Nanobody variants against an X8 domain-containing protein

The target is an X8 domain-containing protein from Mesangiospermae: MNFSFHNQWMGASEKFVSHFFKSKLLIYGNMATKCLFKCLGGEFEQWCVADEQIPDDELQMALDWACGKGGANCSSIQPNQPCFNPNTVKDHASFAFNNYFQSFKHQGGSCFFKGAAIITELDPSHGSCQYEFIP

The starting nanobody, numbered sequentially along its chain, is: EVQLVESGGGVVQPGGSLRLSCAASGFTISTYVMYWYRQAAGIERELIARIERDGTIVYVDSVKGRFTISRDNSENTMYLQMNSLRAEDTGLYYCAKANSDEDDFGGEPIWGQGTLVTVSS

Modelled complex:
């Protein structure tokens, strides 16, 4: 499969090639390679997830806000729902943070959560648990 | 106008120390939650430390025991004392002010312009 880094991305396979190349850049690419992709007009999709460095009790408070006053839809992290497992505060917070962020990012919502959240360009979806990305 | 001006960045060898300052104007720092963040090249900003209005402090695990956040209300200035610096501490360091004096989980803070810290041998 052949790439072009110019606006001359090839034919019917262009979408597949762009997705494959972006995935390799995120996993294996160095800083210069990622910069080249963005300079050619490529964009990385972004999700909002819990920062693993934040203590669980801080993550729990942010999770409670997101699911309550924040207005995220947290039904998927309930028992017997697709995003319940792994049953950890970190994974539940990550889902709730992303649901809030994607739902409200064009309405003033942000990936902040008093520092409990970070942006990732790697799709955090796993198994039956799908993390939305809304353009 | 609200302004945050970071200073004190520089080049230091591993194991060294630096003290960053965040001079605030246009508001009183003790009435808002204040933050230190850092950003390594090609990575999003990440929290380092937070100081609540009542003085309660939160550190991320990677800096606990090495970094100390403080504030001097008479100078309207926040500080970050960084000891035992490592190469992975290299980055642009920002201070930030909570957007409101209430619950700010969902709101974007007000950012300073940053000060560069380089840890290299």
């Amino acid at each position: 499969m052949n790439f072009s880094f110019h606006n001359q991305w090839m034919g019917a396979s262009e979408k597949f090639v762009s997705h494959f190349f972006k995935s390799k850049l995120l996993i294996y690419g160095n800083m210069a390679t990622k910069c080249l992709f963005k300079c050619l007009g490529g964009e990385f999709e972004q999700w909002c997830v819990a920062d693993e460095q934040i203590p669980d009790d801080e993550l729990q408070m942010a999770l409670d806000w997101a699911c309550g006053k924040g207005g995220a839809n947290c039904s998927s992290i309930q028992p017997n729902q697709p995003c319940f497992n792994p049953n950890t505060v970190k994974d539940h917070a990550s889902f709730a943070f992303n649901n809030y962020f994607q739902s409200f990012k064009h309405q003033g919502g942000s990936c902040f959560f008093k520092g409990a959240a970070i942006i990732t360009e790697l799709d955090p979806s796993h198994g039956s648990c799908q993390y939305e990305f809304i353009p | 106008e609200v302004q945050l001006v970071e200073s004190g960045g520089g080049v230091v060898q591993p194991g060294g120390s630096l003290r960053l300052s965040c001079a605030a104007s246009g508001f009183t720092i003790s009435t808002y939650v204040m933050y230190w963040y850092r950003q390594a090249a090609g990575i999003e900003r990440e929290l380092i430390a937070r100081i609540e209005r009542d003085g309660t402090i939160v550190y991320v695990d990677s800096v606990k025991g090495r970094f100390t956040i403080s504030r001097d209300n008479s100078e309207n200035t926040m500080y970050l004392q960084m000891n035992s610096l490592r190469a992975e501490d290299t980055g642009l360091y920002y201070c930030a002010k909570a957007n409101s004096d209430e619950d700010d989980f969902g709101g974007e803070p007000i950012w300073g312009q940053g000060t560069l810290v380089t840890v290299s041998s």

Every structure and binding effect described here is computed, not measured.

The first mutant changes binder tyrosine 35 to aspartate in CDR1 and proline 109 to methionine in CDR3. Both original residues rest on target Phe112, and Tyr35 also meets target Lys114. Affinity is estimated to be far lower than that of the parent sequence. No reliable bound structure emerges. Placing a charge beside a phenyl ring is plausibly costly, but the mutations cannot be judged separately.

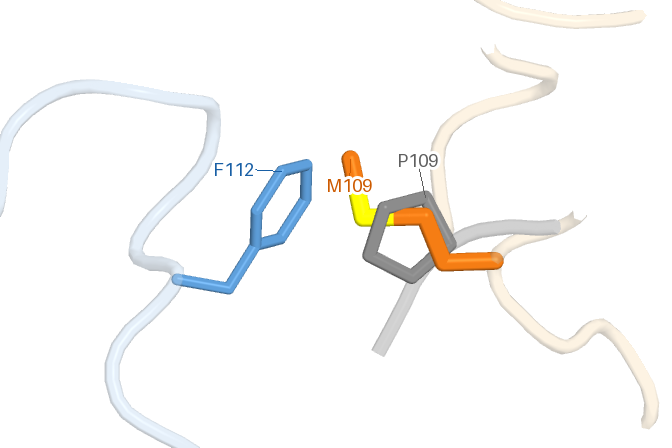
Proline 109 to methionine is overlaid on the parent's pose, with the old side chain gray, the new one orange and target Phe112 blue. Dashes in these pictures mark polar contacts in a single prediction; the text follows the consensus of the predictions, so the two can differ.

The next mutant changes binder proline 109 to phenylalanine alone, again beside target Phe112. The predicted result for binding is a loss relative to the parent sequence. The new ring still meets Phe112, but binder Tyr37 loses that contact and binder Gly106 loses its hydrogen bonds to target Ser110. Proline's compact, rigid ring probably helps position the loop.

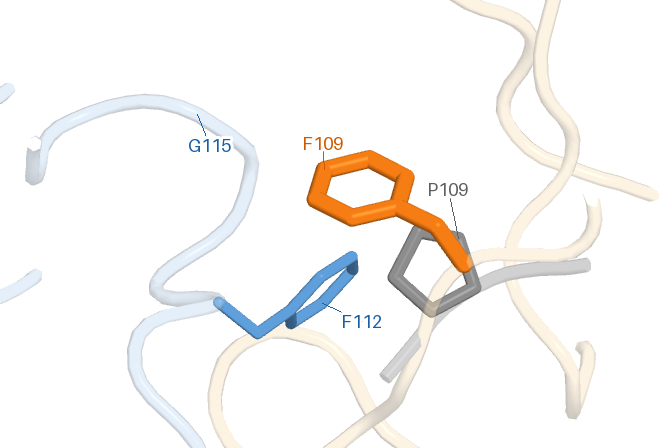
Proline 109 to phenylalanine is shown with target Phe112 and Gly115.

Binder glutamate 108 to aspartate shortens a CDR3 residue whose backbone hydrogen-bonds to target Ser110. The prediction is a probable wash. Aspartate bonds to the same serine through its side chain, apparently an even trade.

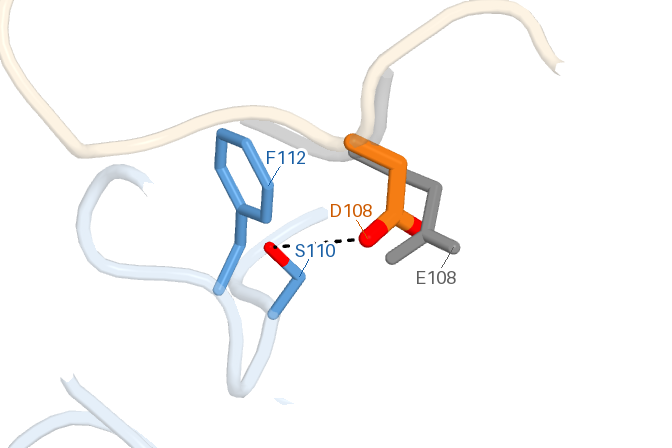
Glutamate 108 to aspartate is shown with target Ser110 and Phe112.

Binder glutamate 52 to tryptophan in CDR2 comes with aspartate 103 to isoleucine in CDR3. Glu52 forms a salt bridge with target Lys114, while Asp103 only grazes target Trp65. This mutant is predicted to bind far less avidly than the parent sequence. It cannot be placed confidently on the target, so a poor fit of the bulkier, uncharged side chains is only a guess.

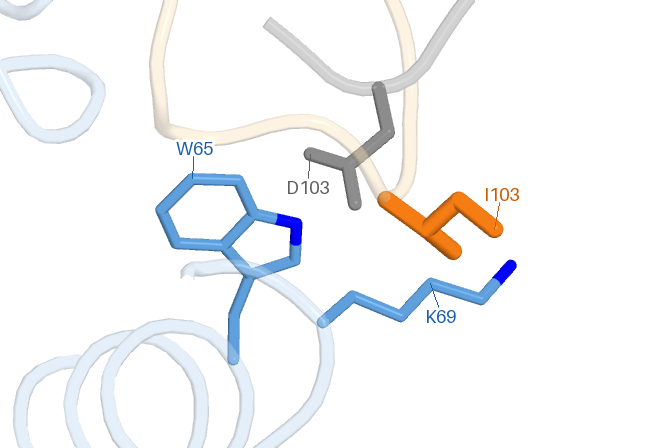
Aspartate 103 to isoleucine is shown with target Trp65 and Lys69.

Binder valine 58 to phenylalanine enlarges a CDR2 residue lying against target Glu58. Affinity is estimated to be far higher, and this mutant becomes the parent sequence. The ring keeps that contact and extends to target Ile54 and Pro55, probably burying a nonpolar patch that valine is too short to cover. Elsewhere, binder Glu44 gains contact with target Ile118.

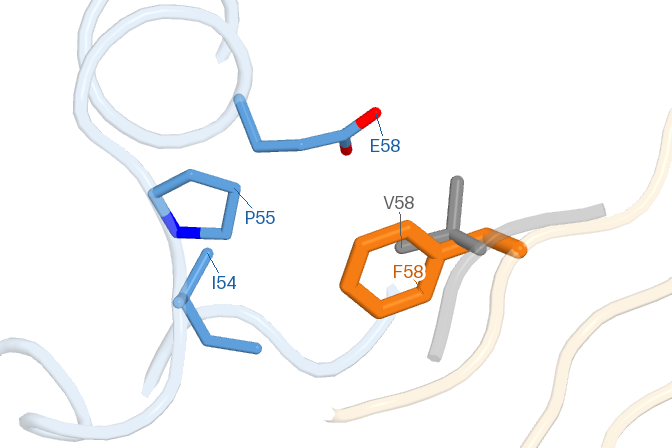
Valine 58 to phenylalanine is shown with target Ile54, Pro55 and Glu58.

Another mutant combines binder tyrosine 35 to arginine, phenylalanine 58 to serine and aspartate 104 to leucine. Tyr35 lies on target Phe112 and Lys114, Phe58 covers the patch around target Ile54, and Asp104 in CDR3 has no steady partner. The computed result for binding is a large loss relative to the parent sequence. There is no trustworthy pose, though replacing aromatic contact residues with polar ones is a likely cause.

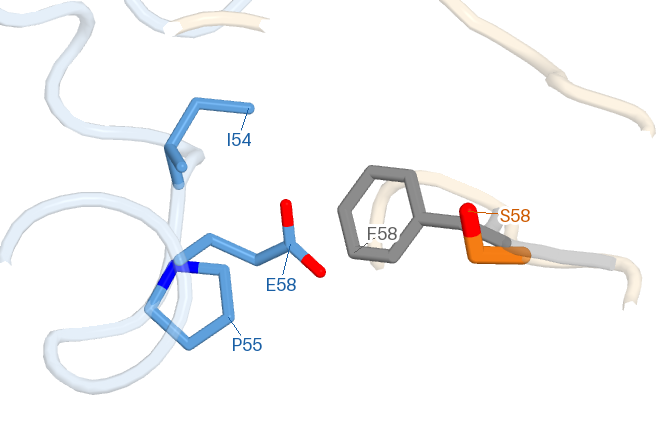
Phenylalanine 58 to serine is overlaid on the parent's pose beside target Ile54, Pro55 and Glu58.

Binder proline 109 to arginine puts a long, charged side chain where proline meets target Phe112. The prediction is a probable impairment. Arginine keeps that contact and hydrogen-bonds to the backbone of target Cys111, while binder Glu108 loses its side-chain bond to target Ser110. As with phenylalanine here, losing proline's restraint on the loop may outweigh any added contact.

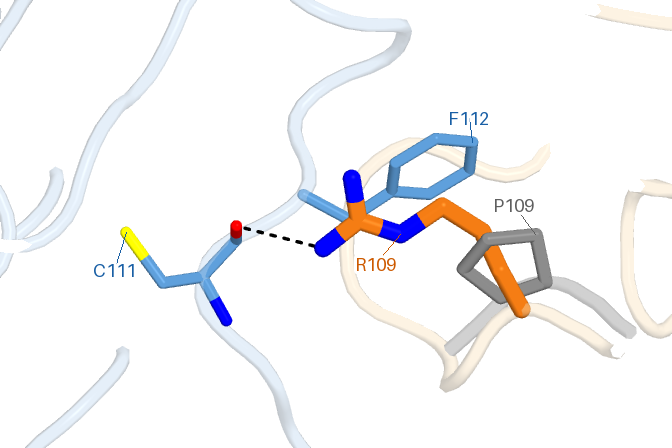
Proline 109 to arginine is shown with target Cys111 and Phe112.

Binder phenylalanine 105 to leucine is paired with glutamate 108 to glutamine, both in CDR3. Phe105 sits among target Met61, Ala62, Trp65, Phe113 and Lys114, and Glu108 touches and hydrogen-bonds to target Ser110. The mutant is expected to bind more avidly and becomes the parent sequence. Leu105 no longer reaches Met61 but keeps the rest of the pocket and a backbone hydrogen bond to Phe113, while Gln108 simply rests on Ser110. The backbones of binder Asp103 and Gly107 gain bonds to Trp65 and Ser110 respectively, suggesting that the loop settles more comfortably.

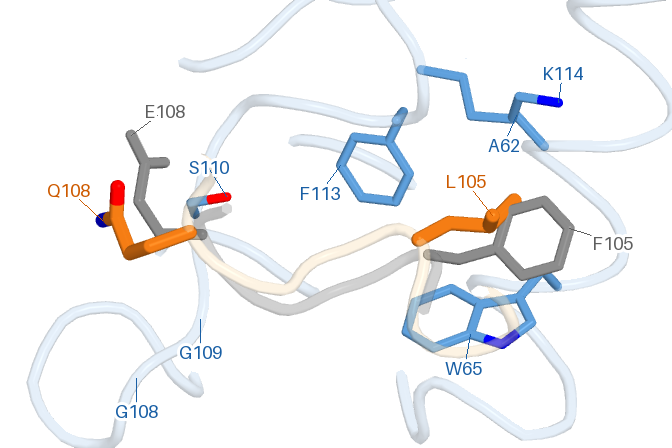
Phenylalanine 105 to leucine and glutamate 108 to glutamine are shown with target Ala62, Trp65, Ser110, Phe113 and Lys114.

Also in CDR3, binder glutamate 102 to aspartate accompanies glycine 107 to alanine. Glu102 has no lasting target contact, and the Gly107 backbone bonds to target Ser110. Affinity is estimated to be close to that of the parent sequence, which is retained. Ala107 only brushes the target, but binder Gln108 gains a backbone bond to Ser110 and binder Asp104 meets target Trp65, perhaps in compensation.

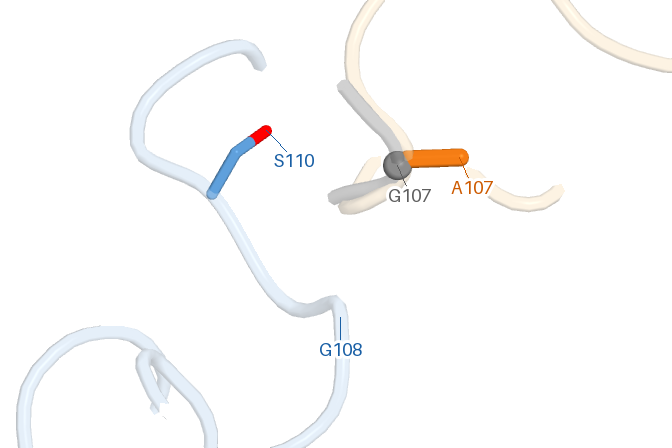
Glycine 107 to alanine is shown with target Gly108 and Ser110.

Binder leucine 105 to phenylalanine returns the ring to the pocket beside target Trp65 and Phe113, leaving binder Gln108 in place. The modelled result for binding is a loss relative to the parent sequence. The ring regains target Met61, and binder Asp103 trades its backbone bond to Trp65 for a salt bridge with target Lys114. Leucine is thus preferred in this version of the loop, possibly because it fits with less strain.

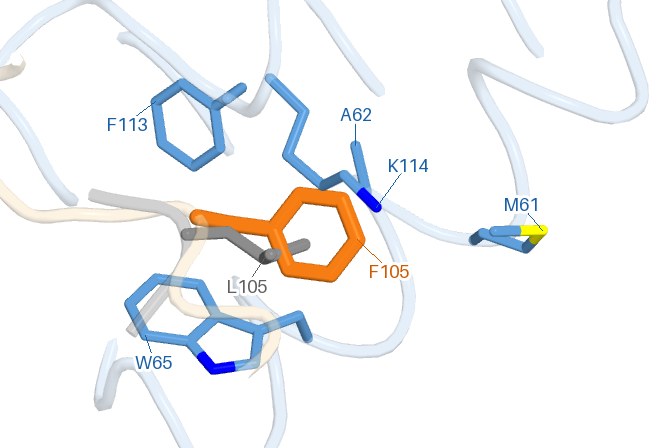
Leucine 105 to phenylalanine is shown with target Met61, Ala62, Trp65, Phe113 and Lys114.

The next mutant carries binder phenylalanine 58 to lysine, leucine 105 to isoleucine and glutamine 108 to tyrosine. The original residues touch the target's Ile54 patch, Trp65 pocket and Ser110, respectively. The prediction is a probable impairment. Ile105 keeps leucine's contacts, and Tyr108 spreads over target Gly108, Gly109 and Ser110. Lys58 forms a salt bridge with target Glu58 but leaves target Ile54 and Pro55 uncovered, a plausible cause that this combination cannot isolate.

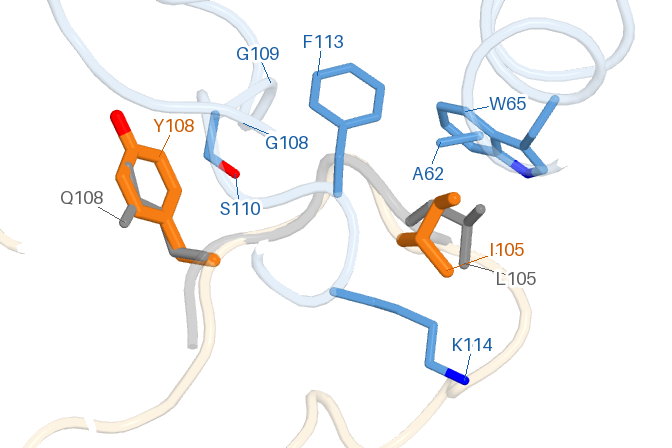
Leucine 105 to isoleucine and glutamine 108 to tyrosine are shown with target Trp65, Gly108, Gly109, Ser110 and Phe113.

Binder tyrosine 35 to phenylalanine, glycine 106 to alanine and proline 109 to serine come together. Tyr35 and Pro109 share target Phe112, and the Gly106 backbone bonds to target Ser110. This mutant is predicted to bind far less avidly than the parent sequence. Those contacts survive and Ala106 adds target Trp65, Tyr100 and Phe113, although binder Leu105 slips off target Lys114 and binder Gln108 off Ser110. The contacts do not explain so large a drop; crowding by alanine or loosening without proline may contribute.

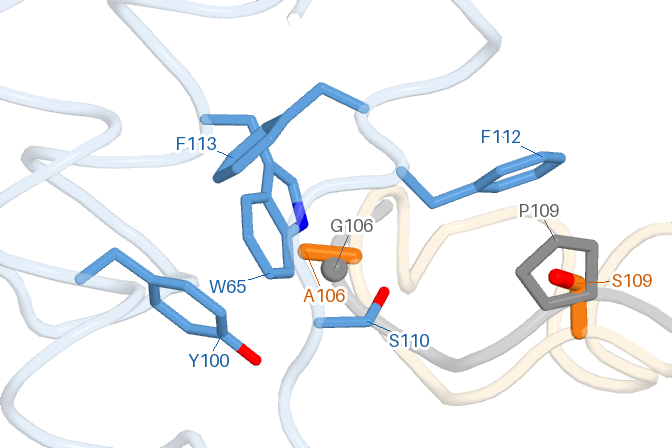
Glycine 106 to alanine and proline 109 to serine are shown with target Trp65, Tyr100, Ser110, Phe112 and Phe113.

Binder glutamate 102 to aspartate, now alone, shortens a residue with no steady target partner. Affinity is estimated to be close to that of the parent sequence, which stays. Aspartate finds no partner either, which suggests that the alanine paired with it earlier is also roughly neutral.

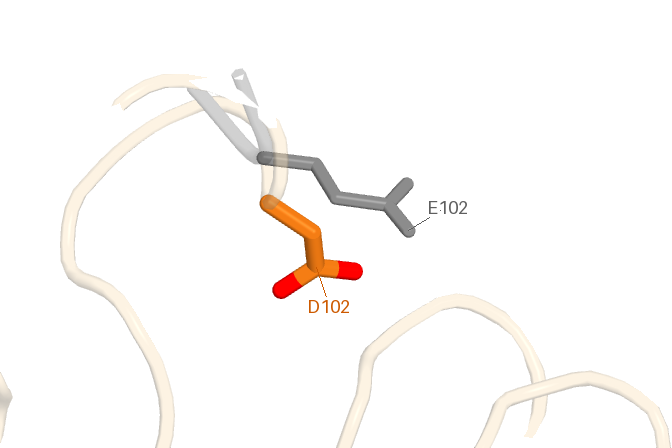
Glutamate 102 to aspartate is shown, with no target residue near enough to draw.

Binder leucine 105 to phenylalanine is next combined with glycine 107 to alanine and glutamine 108 to proline. Leu105 occupies the target's Trp65 pocket, while Gly107 and Gln108 contact target Ser110. The predicted result for binding is a gain, and this mutant becomes the parent sequence. Phe105 fills the pocket without engaging target Met61, and Pro108 rests on Ser110. Target Lys114 gives up its bonds to binder Arg50 and Glu52 and bonds to the backbone of binder Glu102. Since phenylalanine alone is unfavorable and alanine appears neutral, proline may shape the loop to suit the ring, but it is never tested alone.

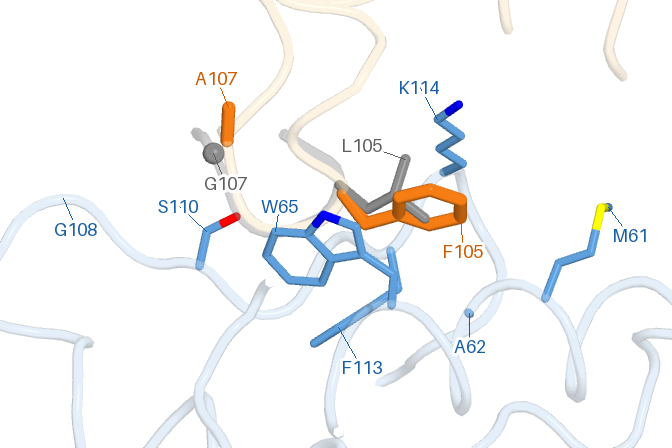
Leucine 105 to phenylalanine and glycine 107 to alanine are shown with target Met61, Ala62, Trp65, Ser110, Phe113 and Lys114.

Binder arginine 50 to histidine in CDR2 comes with glutamate 102 to aspartate. Arg50 forms a salt bridge with target Glu58, and the Glu102 backbone bonds to target Lys114. The prediction is a probable impairment, and a large one. Asp102 keeps its backbone bond, whereas the shorter, mostly uncharged histidine scarcely reaches Glu58. The lost salt bridge is the likelier cause, although aspartate's neutrality is known only for an earlier parent sequence.

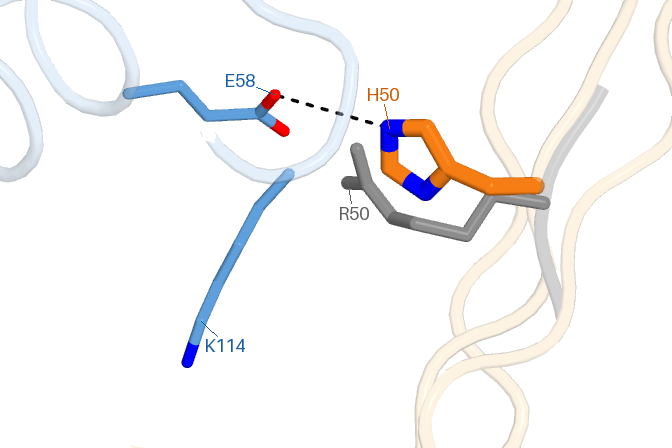
Arginine 50 to histidine is shown with target Glu58 and Lys114.

The best design overall carries valine 58 to phenylalanine, glycine 107 to alanine and glutamate 108 to proline. It has a confidently modelled interface and is predicted to bind far better than the start: EVQLVESGGGVVQPGGSLRLSCAASGFTISTYVMYWYRQAAGIERELIARIERDGTIFYVDSVKGRFTISRDNSENTMYLQMNSLRAEDTGLYYCAKANSDEDDFGAPPIWGQGTLVTVSS

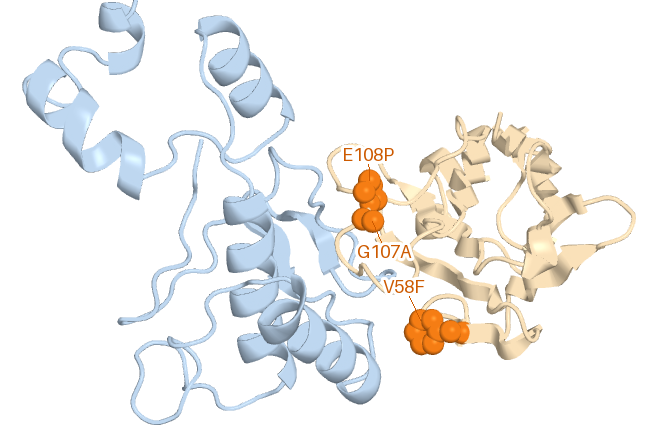
The final complex is shown with the target pale blue, the binder pale orange and side chains that differ from the start as orange spheres.

The predictions favor a binder with an aromatic ring at position 58 over target Ile54 and Pro55, and arginine at 50 paired with target Glu58. They favor keeping binder Tyr35, Tyr37 and Pro109 around target Phe112, though only the proline is tested alone. Binder position 105 calls for a hydrophobic side chain between target Ala62, Trp65 and Phe113: leucine when Gly107 and Gln108 follow, or phenylalanine alongside Ala107 and Pro108. Glycine is the safer choice at binder position 106, against target Ser110, while 102 appears to accept either acid.

The changes to avoid are replacing binder Pro109 and, on the evidence of combined mutations, shortening Arg50, putting a charge at 35, making 58 polar, or placing bulky hydrophobic residues at both 52 and 103. Added contacts along CDR3 are not enough to improve predicted binding, which seems to depend more on the shape of the loop.